A binding site that mixes exposed hydrophobic side chains with charged ones poses an awkward chemical problem: a partner has to cover the greasy parts without stranding polar groups away from water. Such a site lies among the helices and loops of our target, a putative PIN family toxin from a toxin-antitoxin system in the DPANN group. The binder is a nanobody.

Target sequence: MRVILDTNVFISGIFWEGNYCSQIIDLWMKGKFELVVSKDTLDELVKTLKSFKIPLKIDLIEDWRKLLIENSICIETSHKLNVIKEDPDDDKFLETAIEGKAEIIVSQDNHLLRLKEFQGIKIITPKEFLDVVGDSI

Starting nanobody: QLQLVETGGGLVKPGGSLRLSCVVSGFDLILYYMAWVRQAPGKELEWVSSIMALRGRTYYEDSVKGRFTISTDNAKNTLYLQMSSLKPEDTAVYYCARKGIRTGGFDYWGQGTQVTVSS

Computed backbone of the complex, before any changes:
Amino acid sequence: MRVILDTNVFISGIFWEGNYCSQIIDLWMKGKFELVVSKDTLDELVKTLKSFKIPLKIDLIEDWRKLLIENSICIETSHKLNVIKEDPDDDKFLETAIEGKAEIIVSQDNHLLRLKEFQGIKIITPKEFLDVVGDSI
Amino acid sequence: QLQLVETGGGLVKPGGSLRLSCVVSGFDLILYYMAWVRQAPGKELEWVSSIMALRGRTYYEDSVKGRFTISTDNAKNTLYLQMSSLKPEDTAVYYCARKGIRTGGFDYWGQGTQVTVSS
């Protein structure tokens, strides 16, 4: 199963324990699904980590990028979308999902979530994703 | 090159204390579950303790709870195991190990350091 996590889902899962996002990260670390990333989604993650409320060391941020590249399906996007008018930066997740043949985008962003589905790709909350994987196990 | 180097082992009397160190190079230990694993003579490997420093979470095997403390110095990229109230049954080779992402186990190991608890 190929899955995209939006930036905030990933950050919430790696820095805190005892939430839905941390359970999703743990499932990924156990190999229960394939994470799909692109240059654009990795660049957004790096940018967000650099602006984090407690400054992270520069080497740590680059080590996160390397870890994701080594442990994810990495794709290059070549087609720009113009779907989310309110926040065009969110289009990168849709572009990555199409190119990476993702089945699911996990998001907490209302702009993405209100689409519900895009070209056969489901857009769901962290809780909804855990229900899907829990039913499969 | 990924490298894990343990130090701090030795001979200690029952009730004594030791601090094991594991200097890590080639990766940032804060991003991984790091562990201490031990092997007594003629025994299987036994997980002792784990830490995910980024989440601030520690885990201990029941027989070491309250006696052992796992920690990191992230600036030095170093993992520690503070061992107190040592018992003869704690005698083992202690390994520093990294939990592999998307694997069923540990993917990199140190050479180990010998801890001997005897009168």
């Amino acid at each position: 199963m190929r899955v995209i996590l939006d930036t905030n889902v990933f950050i919430s899962g790696i820095f805190w324990e005892g939430n839905y996002c941390s359970q999703i990260i743990d499932l990924w670390m156990k190999g229960k699904f394939e994470l799909v990333v692109s240059k654009d989604t990795l660049d957004e993650l790096v940018k967000t980590l650099k602006s984090f409320k407690i400054p992270l060391k520069i080497d740590l941020i680059e080590d996160w990028r390397k870890l994701l590249i080594e442990n994810s399906i990495c794709i290059e996007t070549s087609h720009k979308l113009n779907v989310i008018k309110e926040d065009p930066d969110d289009d990168k997740f849709l572009e990555t999902a199409i190119e990476g043949k993702a089945e699911i985008i996990v998001s907490q962003d209302n702009h993405l979530l209100r689409l519900k589905e895009f070209q056969g790709i489901k857009i769901i909350t962290p809780k909804e994703f855990l229900d899907v994987v829990g039913d499969s196990i | 090159q990924l490298q894990l180097v343990e130090t701090g082992g030795g001979l200690v009397k029952p009730g004594g204390s030791l601090r094991l160190s594991c200097v890590v190079s080639g990766f940032d230990l804060i991003l991984y579950y790091m562990a201490w694993v031990r092997q007594a003579p003629g025994k299987e490997l036994e997980w002792v303790s784990s830490i995910m420093a980024l989440r601030g979470r520690t885990y201990y095997e029941d027989s070491v709870k309250g006696r052992f403390t796992i920690s990191t110095d992230n600036a030095k990229n170093t993992l520690y195991l503070q061992m107190s109230s040592l018992k003869p049954e704690d005698t083992a080779v202690y390994y520093c190990a990294r939990k592999g992402i998307r694997t069923g186990g540990f993917d990199y190991w140190g050479q180990g350091t010998q801890v001997t608890v005897s009168s």

All structures and rankings here are computed by a model, not measured. Each step makes a few swaps in the parent, the best design so far. Swaps are always in the binder, which is numbered sequentially along its chain rather than by an antibody scheme.

## Step 1: Positions 28 and 52

What do D28->P in CDR1 and M52->Y in CDR2 do? The variant ranks higher and becomes the parent. D28 sits close to the target's D63, one negative charge against another. Proline removes that likely repulsion and rests on target L60 and D63. Y52 reaches target M29, where methionine has no lasting contact, and the binder's Y33 gains a hydrogen bond to target D26. Either swap could account for the gain.

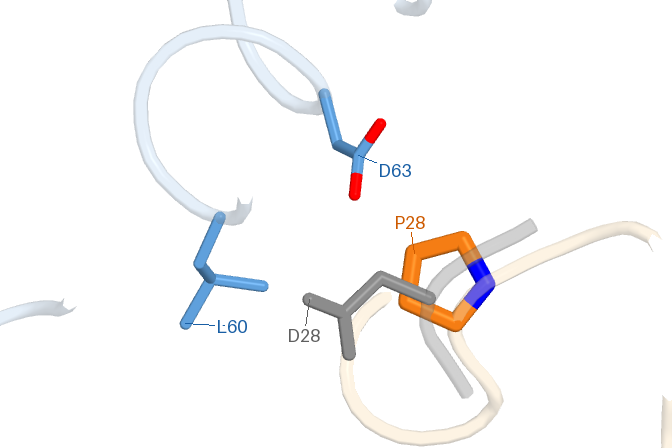
D28->P beside target L60 and D63, with the old side chain gray, the new one orange and the target's residues blue. In every panel, a dashed line is a polar contact in that particular model; the text follows the consensus of the predictions, so the two can differ.

## Step 2: Positions 31, 54 and 101

How does the design take L31->I in CDR1, L54->T in CDR2 and I101->Y in CDR3? It ranks higher, and all three carry forward. I31 keeps target D63, W64 and L67 but lets go of L60, while T54 gives up target I14 and W64 and keeps F15. Y101 adds target W28 and M29 to the existing contacts with L67 and N71. Its broad ring is a plausible source of the gain, though it is not tested alone.

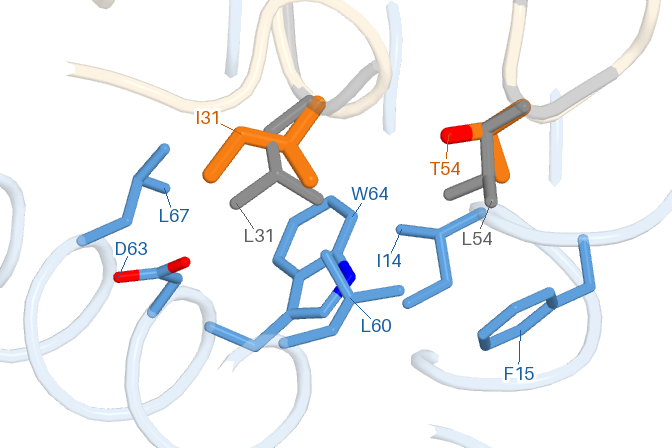
L31->I and L54->T near target I14, F15, L60, D63, W64 and L67.

## Step 3: Positions 54, 55 and 101

What follows from T54->L, R55->G and Y101->P? This variant ranks far lower. The parent's R55 forms a salt bridge with target D26 and hydrogen bonds to the backbone of G13 and S22, whereas glycine only grazes the nearby loop. P101 loses target L67, and the binder shifts position. L54 regains target W64, which apparently cannot compensate.

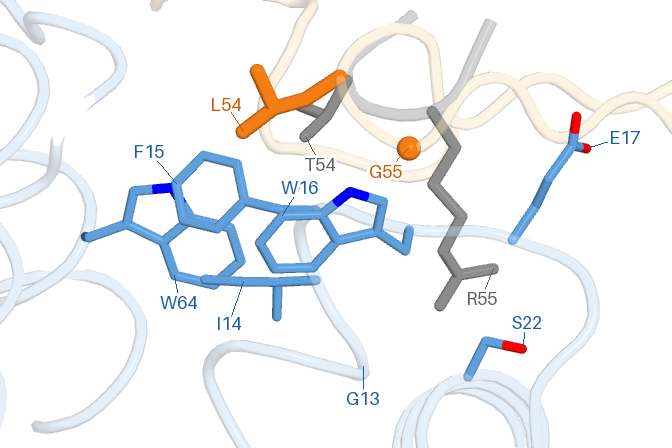
R55->G and T54->L with target G13 through E17, S22 and W64.

## Step 4: Positions 52, 54 and 101

Where do Y52->P, T54->L and Y101->W leave the design? Far lower in the ranking, with no reliable placement on the target and so no new contacts to read. Proline may distort CDR2 where Y52 meets target M29, or tryptophan may fit poorly in the space tyrosine occupies by target W28 and L67.

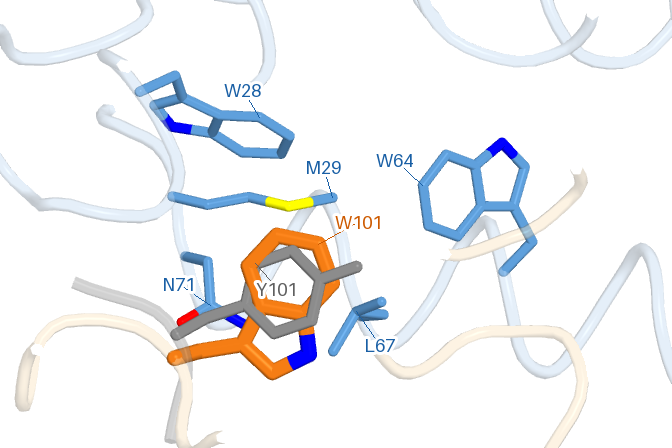
Y101->W among target W28, M29, W64, L67 and N71.

## Step 5: Positions 52 and 102

What about Y52->V together with R102->K in CDR3? The pair ranks far lower, and the model cannot settle on a complex. In the parent, R102 pairs with target E34 and hydrogen bonds to the backbone of W28 and F33. Lysine keeps the charge but lacks arginine's flat, branched array of hydrogen bond donors. That may matter here, as may valine's shorter reach toward target M29.

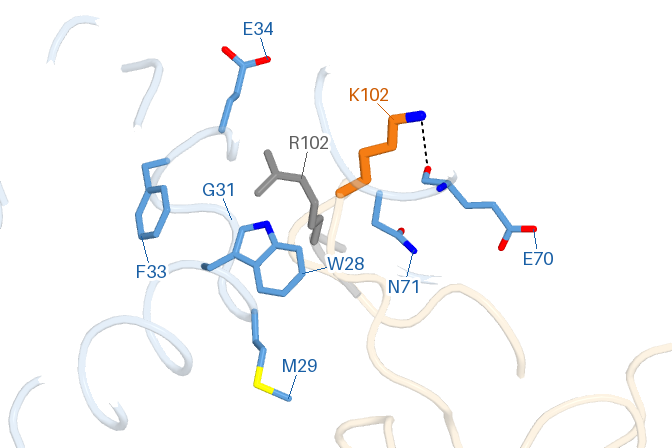
R102->K near target W28, M29, G31, F33 and E34.

## Step 6: Positions 55 and 102

How do R55->N and R102->N fare? They rank far lower than the parent. N55 merely leans on target F15, and N102 holds target W28 and M29 through main-chain hydrogen bonds. The salt bridges to target D26 and E34 are gone, which suggests that a short, neutral amide cannot supply the reach and charge these spots favor.

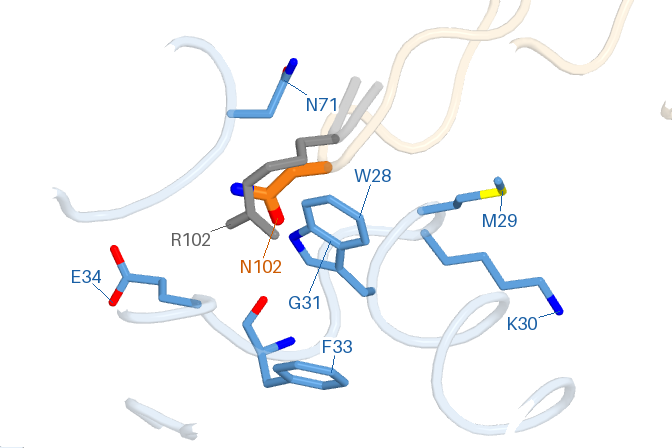
R102->N with target W28 through G31, F33, E34 and N71.

## Step 7: Positions 52, 55 and 101

What is the effect of Y52->R, R55->F and Y101->D? The design ranks far lower, and its docking is too uncertain to interpret. Phenylalanine cannot reproduce R55's salt bridge to target D26, and aspartate brings a charge to where Y101 covers target W28, M29 and L67. A new arginine at 52 does not rescue the combination.

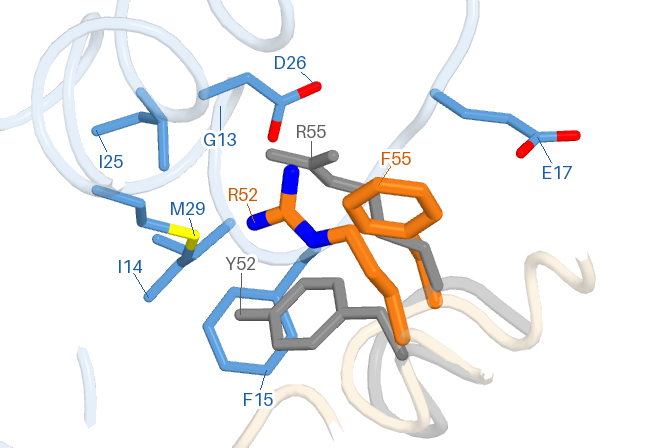
R55->F and Y52->R, laid onto the parent's pose, near target G13, F15, E17, D26 and M29.

## Step 8: Positions 54 and 101

What happens with T54->F and Y101->A? The result ranks lower. F54 extends from target F15 to I14, L56 and W64, but A101 no longer reaches target L67. The binder's Y52 also slips off target M29, and its R102 loses the hydrogen bond to target W28. These losses seem to outweigh the added packing at 54.

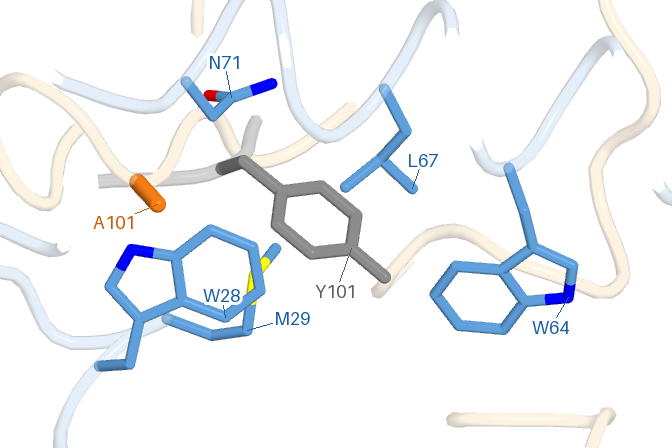
Y101->A beside target W28, M29, W64, L67 and N71.

## Step 9: Positions 31 and 32

How does CDR1 respond to I31->N and Y32->F? The variant ranks far lower and yields no dependable complex. The parent's I31 lies against target D63, W64 and L67, with Y32 also on target L67. A polar amide probably suits that largely greasy surface poorly, although the loss of tyrosine's hydroxyl could contribute.

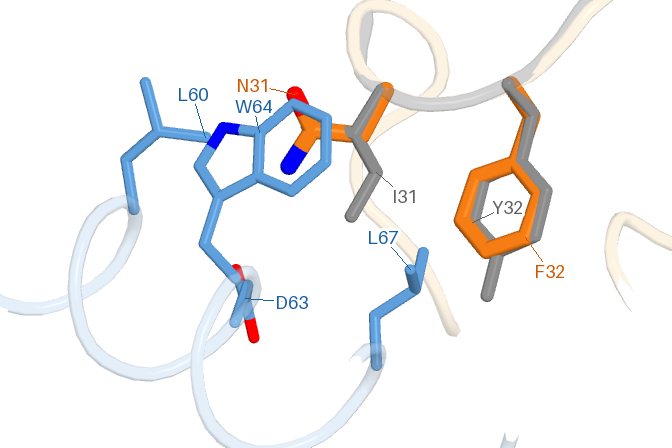
I31->N and Y32->F, overlaid on the parent's pose, with target L60, D63, W64 and L67.

## Step 10: Positions 52 and 57

What do Y52->Q and R57->G do in CDR2? Together they rank lower. Glutamine fails to keep tyrosine's contact with target M29. Position 57 only brushes target E17 with either residue, and the binder's Y59 picks up a hydrogen bond to that glutamate. The missing ring is the most visible explanation, but glycine also removes a charge and may loosen the loop.

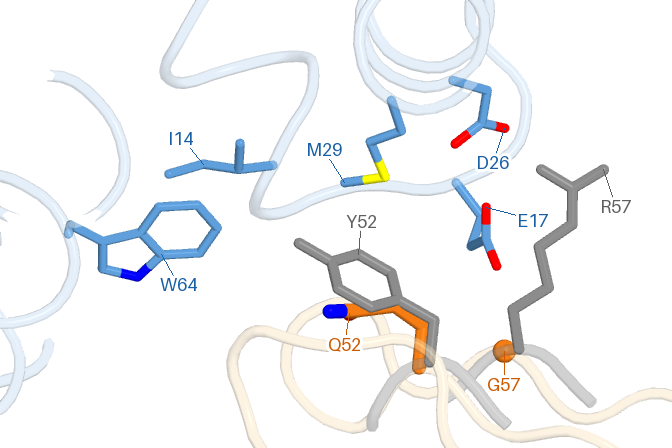
R57->G and Y52->Q near target I14, E17, D26, M29 and W64.

## Step 11: Positions 33 and 101

And Y33->P in CDR1, paired with Y101->P? This design ranks far lower, with no trustworthy position on the target. Proline cannot offer Y33's hydrogen bond to target D26 or match Y101's spread from target W28 to L67. It also constrains the backbone, so either loop may change shape.

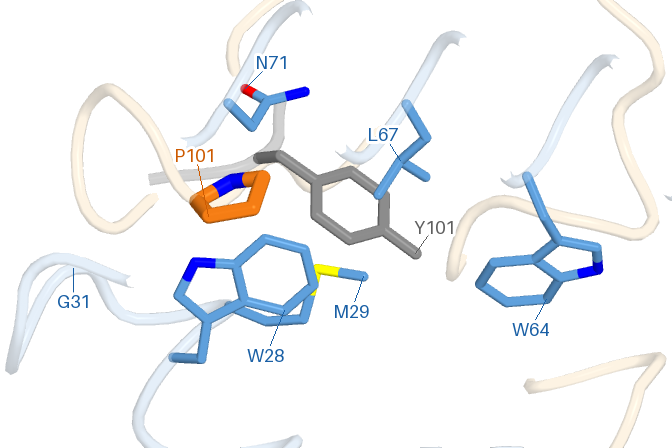
Y101->P with target W28, M29, G31, W64, L67 and N71.

## Step 12: Positions 55 and 101

Where does a design with R55->W and Y101->V land? It ranks far lower, and its contacts cannot be assigned with confidence. Tryptophan is large but has no positive charge for target D26. Valine is hydrophobic but probably too short to cover the target surface under Y101.

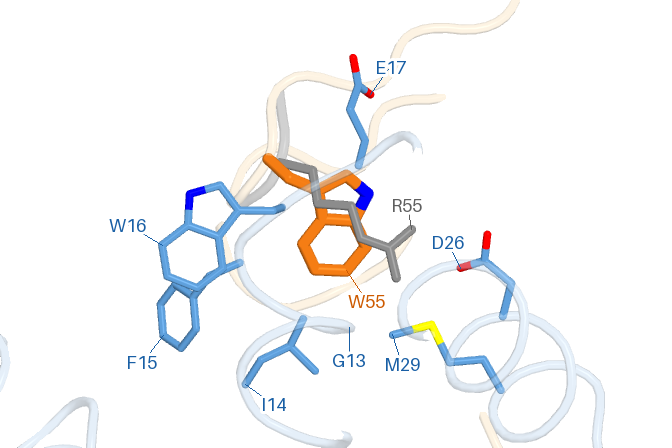
R55->W, laid onto the parent's pose, beside target G13 through E17, D26 and M29.

## Step 13: Positions 54, 55 and 102

What comes of combining T54->L, R55->I and R102->K? The combination ranks far lower and has no clear binding geometry. Isoleucine cannot make R55's side-chain bonds to target G13, S22 and D26, and lysine may only partly imitate R102 around target E34. Leucine at 54 appears in earlier designs that do dock, so the arginine swaps are the likelier cause.

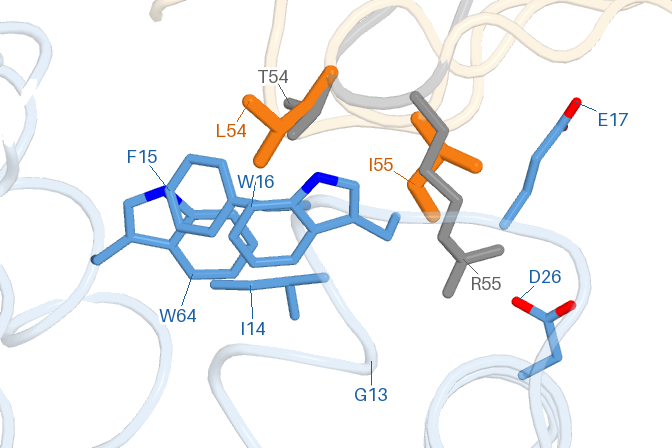
R55->I and T54->L, overlaid on the parent's pose, near target G13 through E17, D26 and W64.

## Step 14: Positions 31 and 55

How do I31->L and R55->N compare with the parent? They rank lower. Leucine keeps isoleucine's contacts and adds target L60. N55 lies along target F15, W16 and E17, but without the backbone hydrogen bonds or the salt bridge to target D26. Simply touching this loop appears to be worth less than bonding to it.

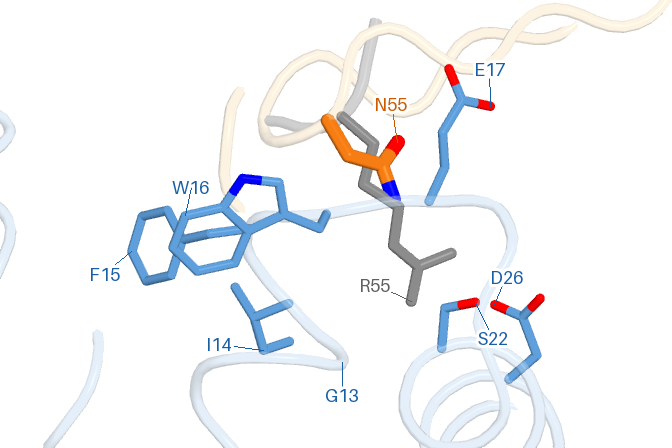
R55->N with target G13 through E17, S22 and D26.

## Step 15: Positions 28 and 31

What if P28->S accompanies I31->L? The ranking is about level, and the parent stays. Serine trades proline's packing for a hydrogen bond to target D63, while leucine here gains target L60 and loses L67. Both positions seem to allow some variety, which points to R55->N as the main cost in step 14.

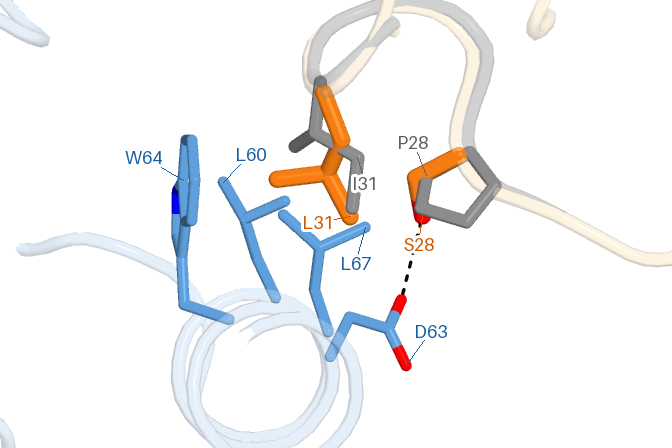
I31->L and P28->S beside target L60, D63, W64 and L67.

## Step 16: Positions 100 and 101

How does CDR3 take G100->I and Y101->Q? The variant ranks far lower, and the model finds no convincing fit. G100 hardly meets target M29, but a branched side chain there could crowd the interface or restrict the loop. Glutamine, meanwhile, lacks the aromatic face that Y101 presents to target W28, M29 and L67.

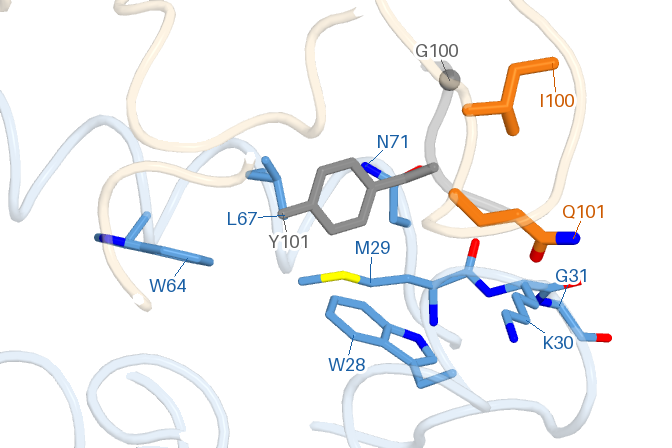
Y101->Q and G100->I, laid onto the parent's pose, near target W28 through G31, W64, L67 and N71.

## Step 17: Positions 33 and 54

What do Y33->H and T54->F bring? This variant ranks higher, and both swaps are kept. Where threonine touches only target F15, phenylalanine nestles among I14, F15, L56, L60 and W64. The binder's R55 exchanges its hydrogen bond to target S22 for bonds to the backbone of I14 and W16. H33 loses tyrosine's contacts with target D26 and M29, so F54 is the likelier contributor. Unlike in step 8, it has Y101 in place.

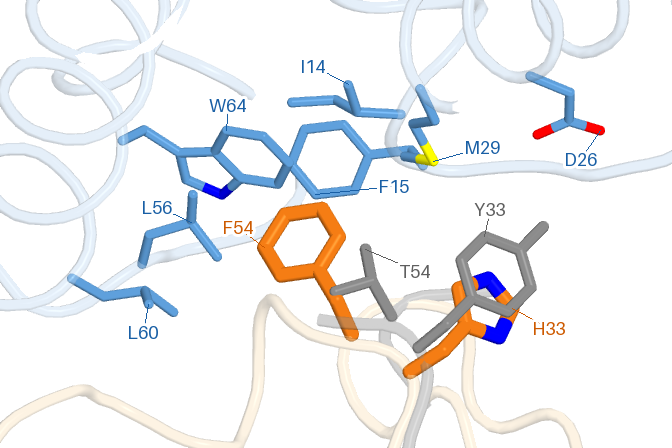
T54->F and Y33->H among target I14, F15, D26, M29, L56, L60 and W64.

## What this target wants

The design from step 17 is the best overall. It carries D28->P, L31->I, Y33->H, M52->Y, L54->F and I101->Y and ranks far higher than the start, with a moderately confident predicted interface.

Its sequence: QLQLVETGGGLVKPGGSLRLSCVVSGFPLIIYHMAWVRQAPGKELEWVSSIYAFRGRTYYEDSVKGRFTISTDNAKNTLYLQMSSLKPEDTAVYYCARKGYRTGGFDYWGQGTQVTVSS

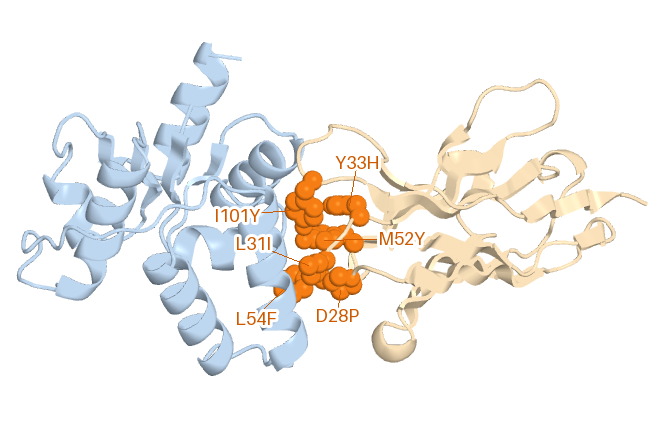
The whole final complex, with the target pale blue, the binder pale orange and the side chains that differ from the start as orange spheres.

The predictions favor arginines at binder positions 55 and 102, which pair with target D26 and E34 respectively and also hydrogen bond to nearby target backbone. Every variant that replaces either ranks lower, though always with other swaps alongside.

For the hydrophobic surface, they favor aromatic rings: F54 in the cluster around target F15 and W64, Y101 across target W28, M29, L67 and N71, and Y52 on target M29. Isoleucine or leucine suits binder position 31, and a small neutral residue such as proline or serine suits 28.

The modelled results argue against an acid facing target D63, asparagine at binder position 31, and small or nonaromatic polar replacements for the tyrosines at 52 and 101. Proline at binder positions 33, 52 or 101 and added bulk at 100 also look risky. Predicted binding is best when rings cover the target's greasy patches and both arginines stay in place to meet its acids and backbone.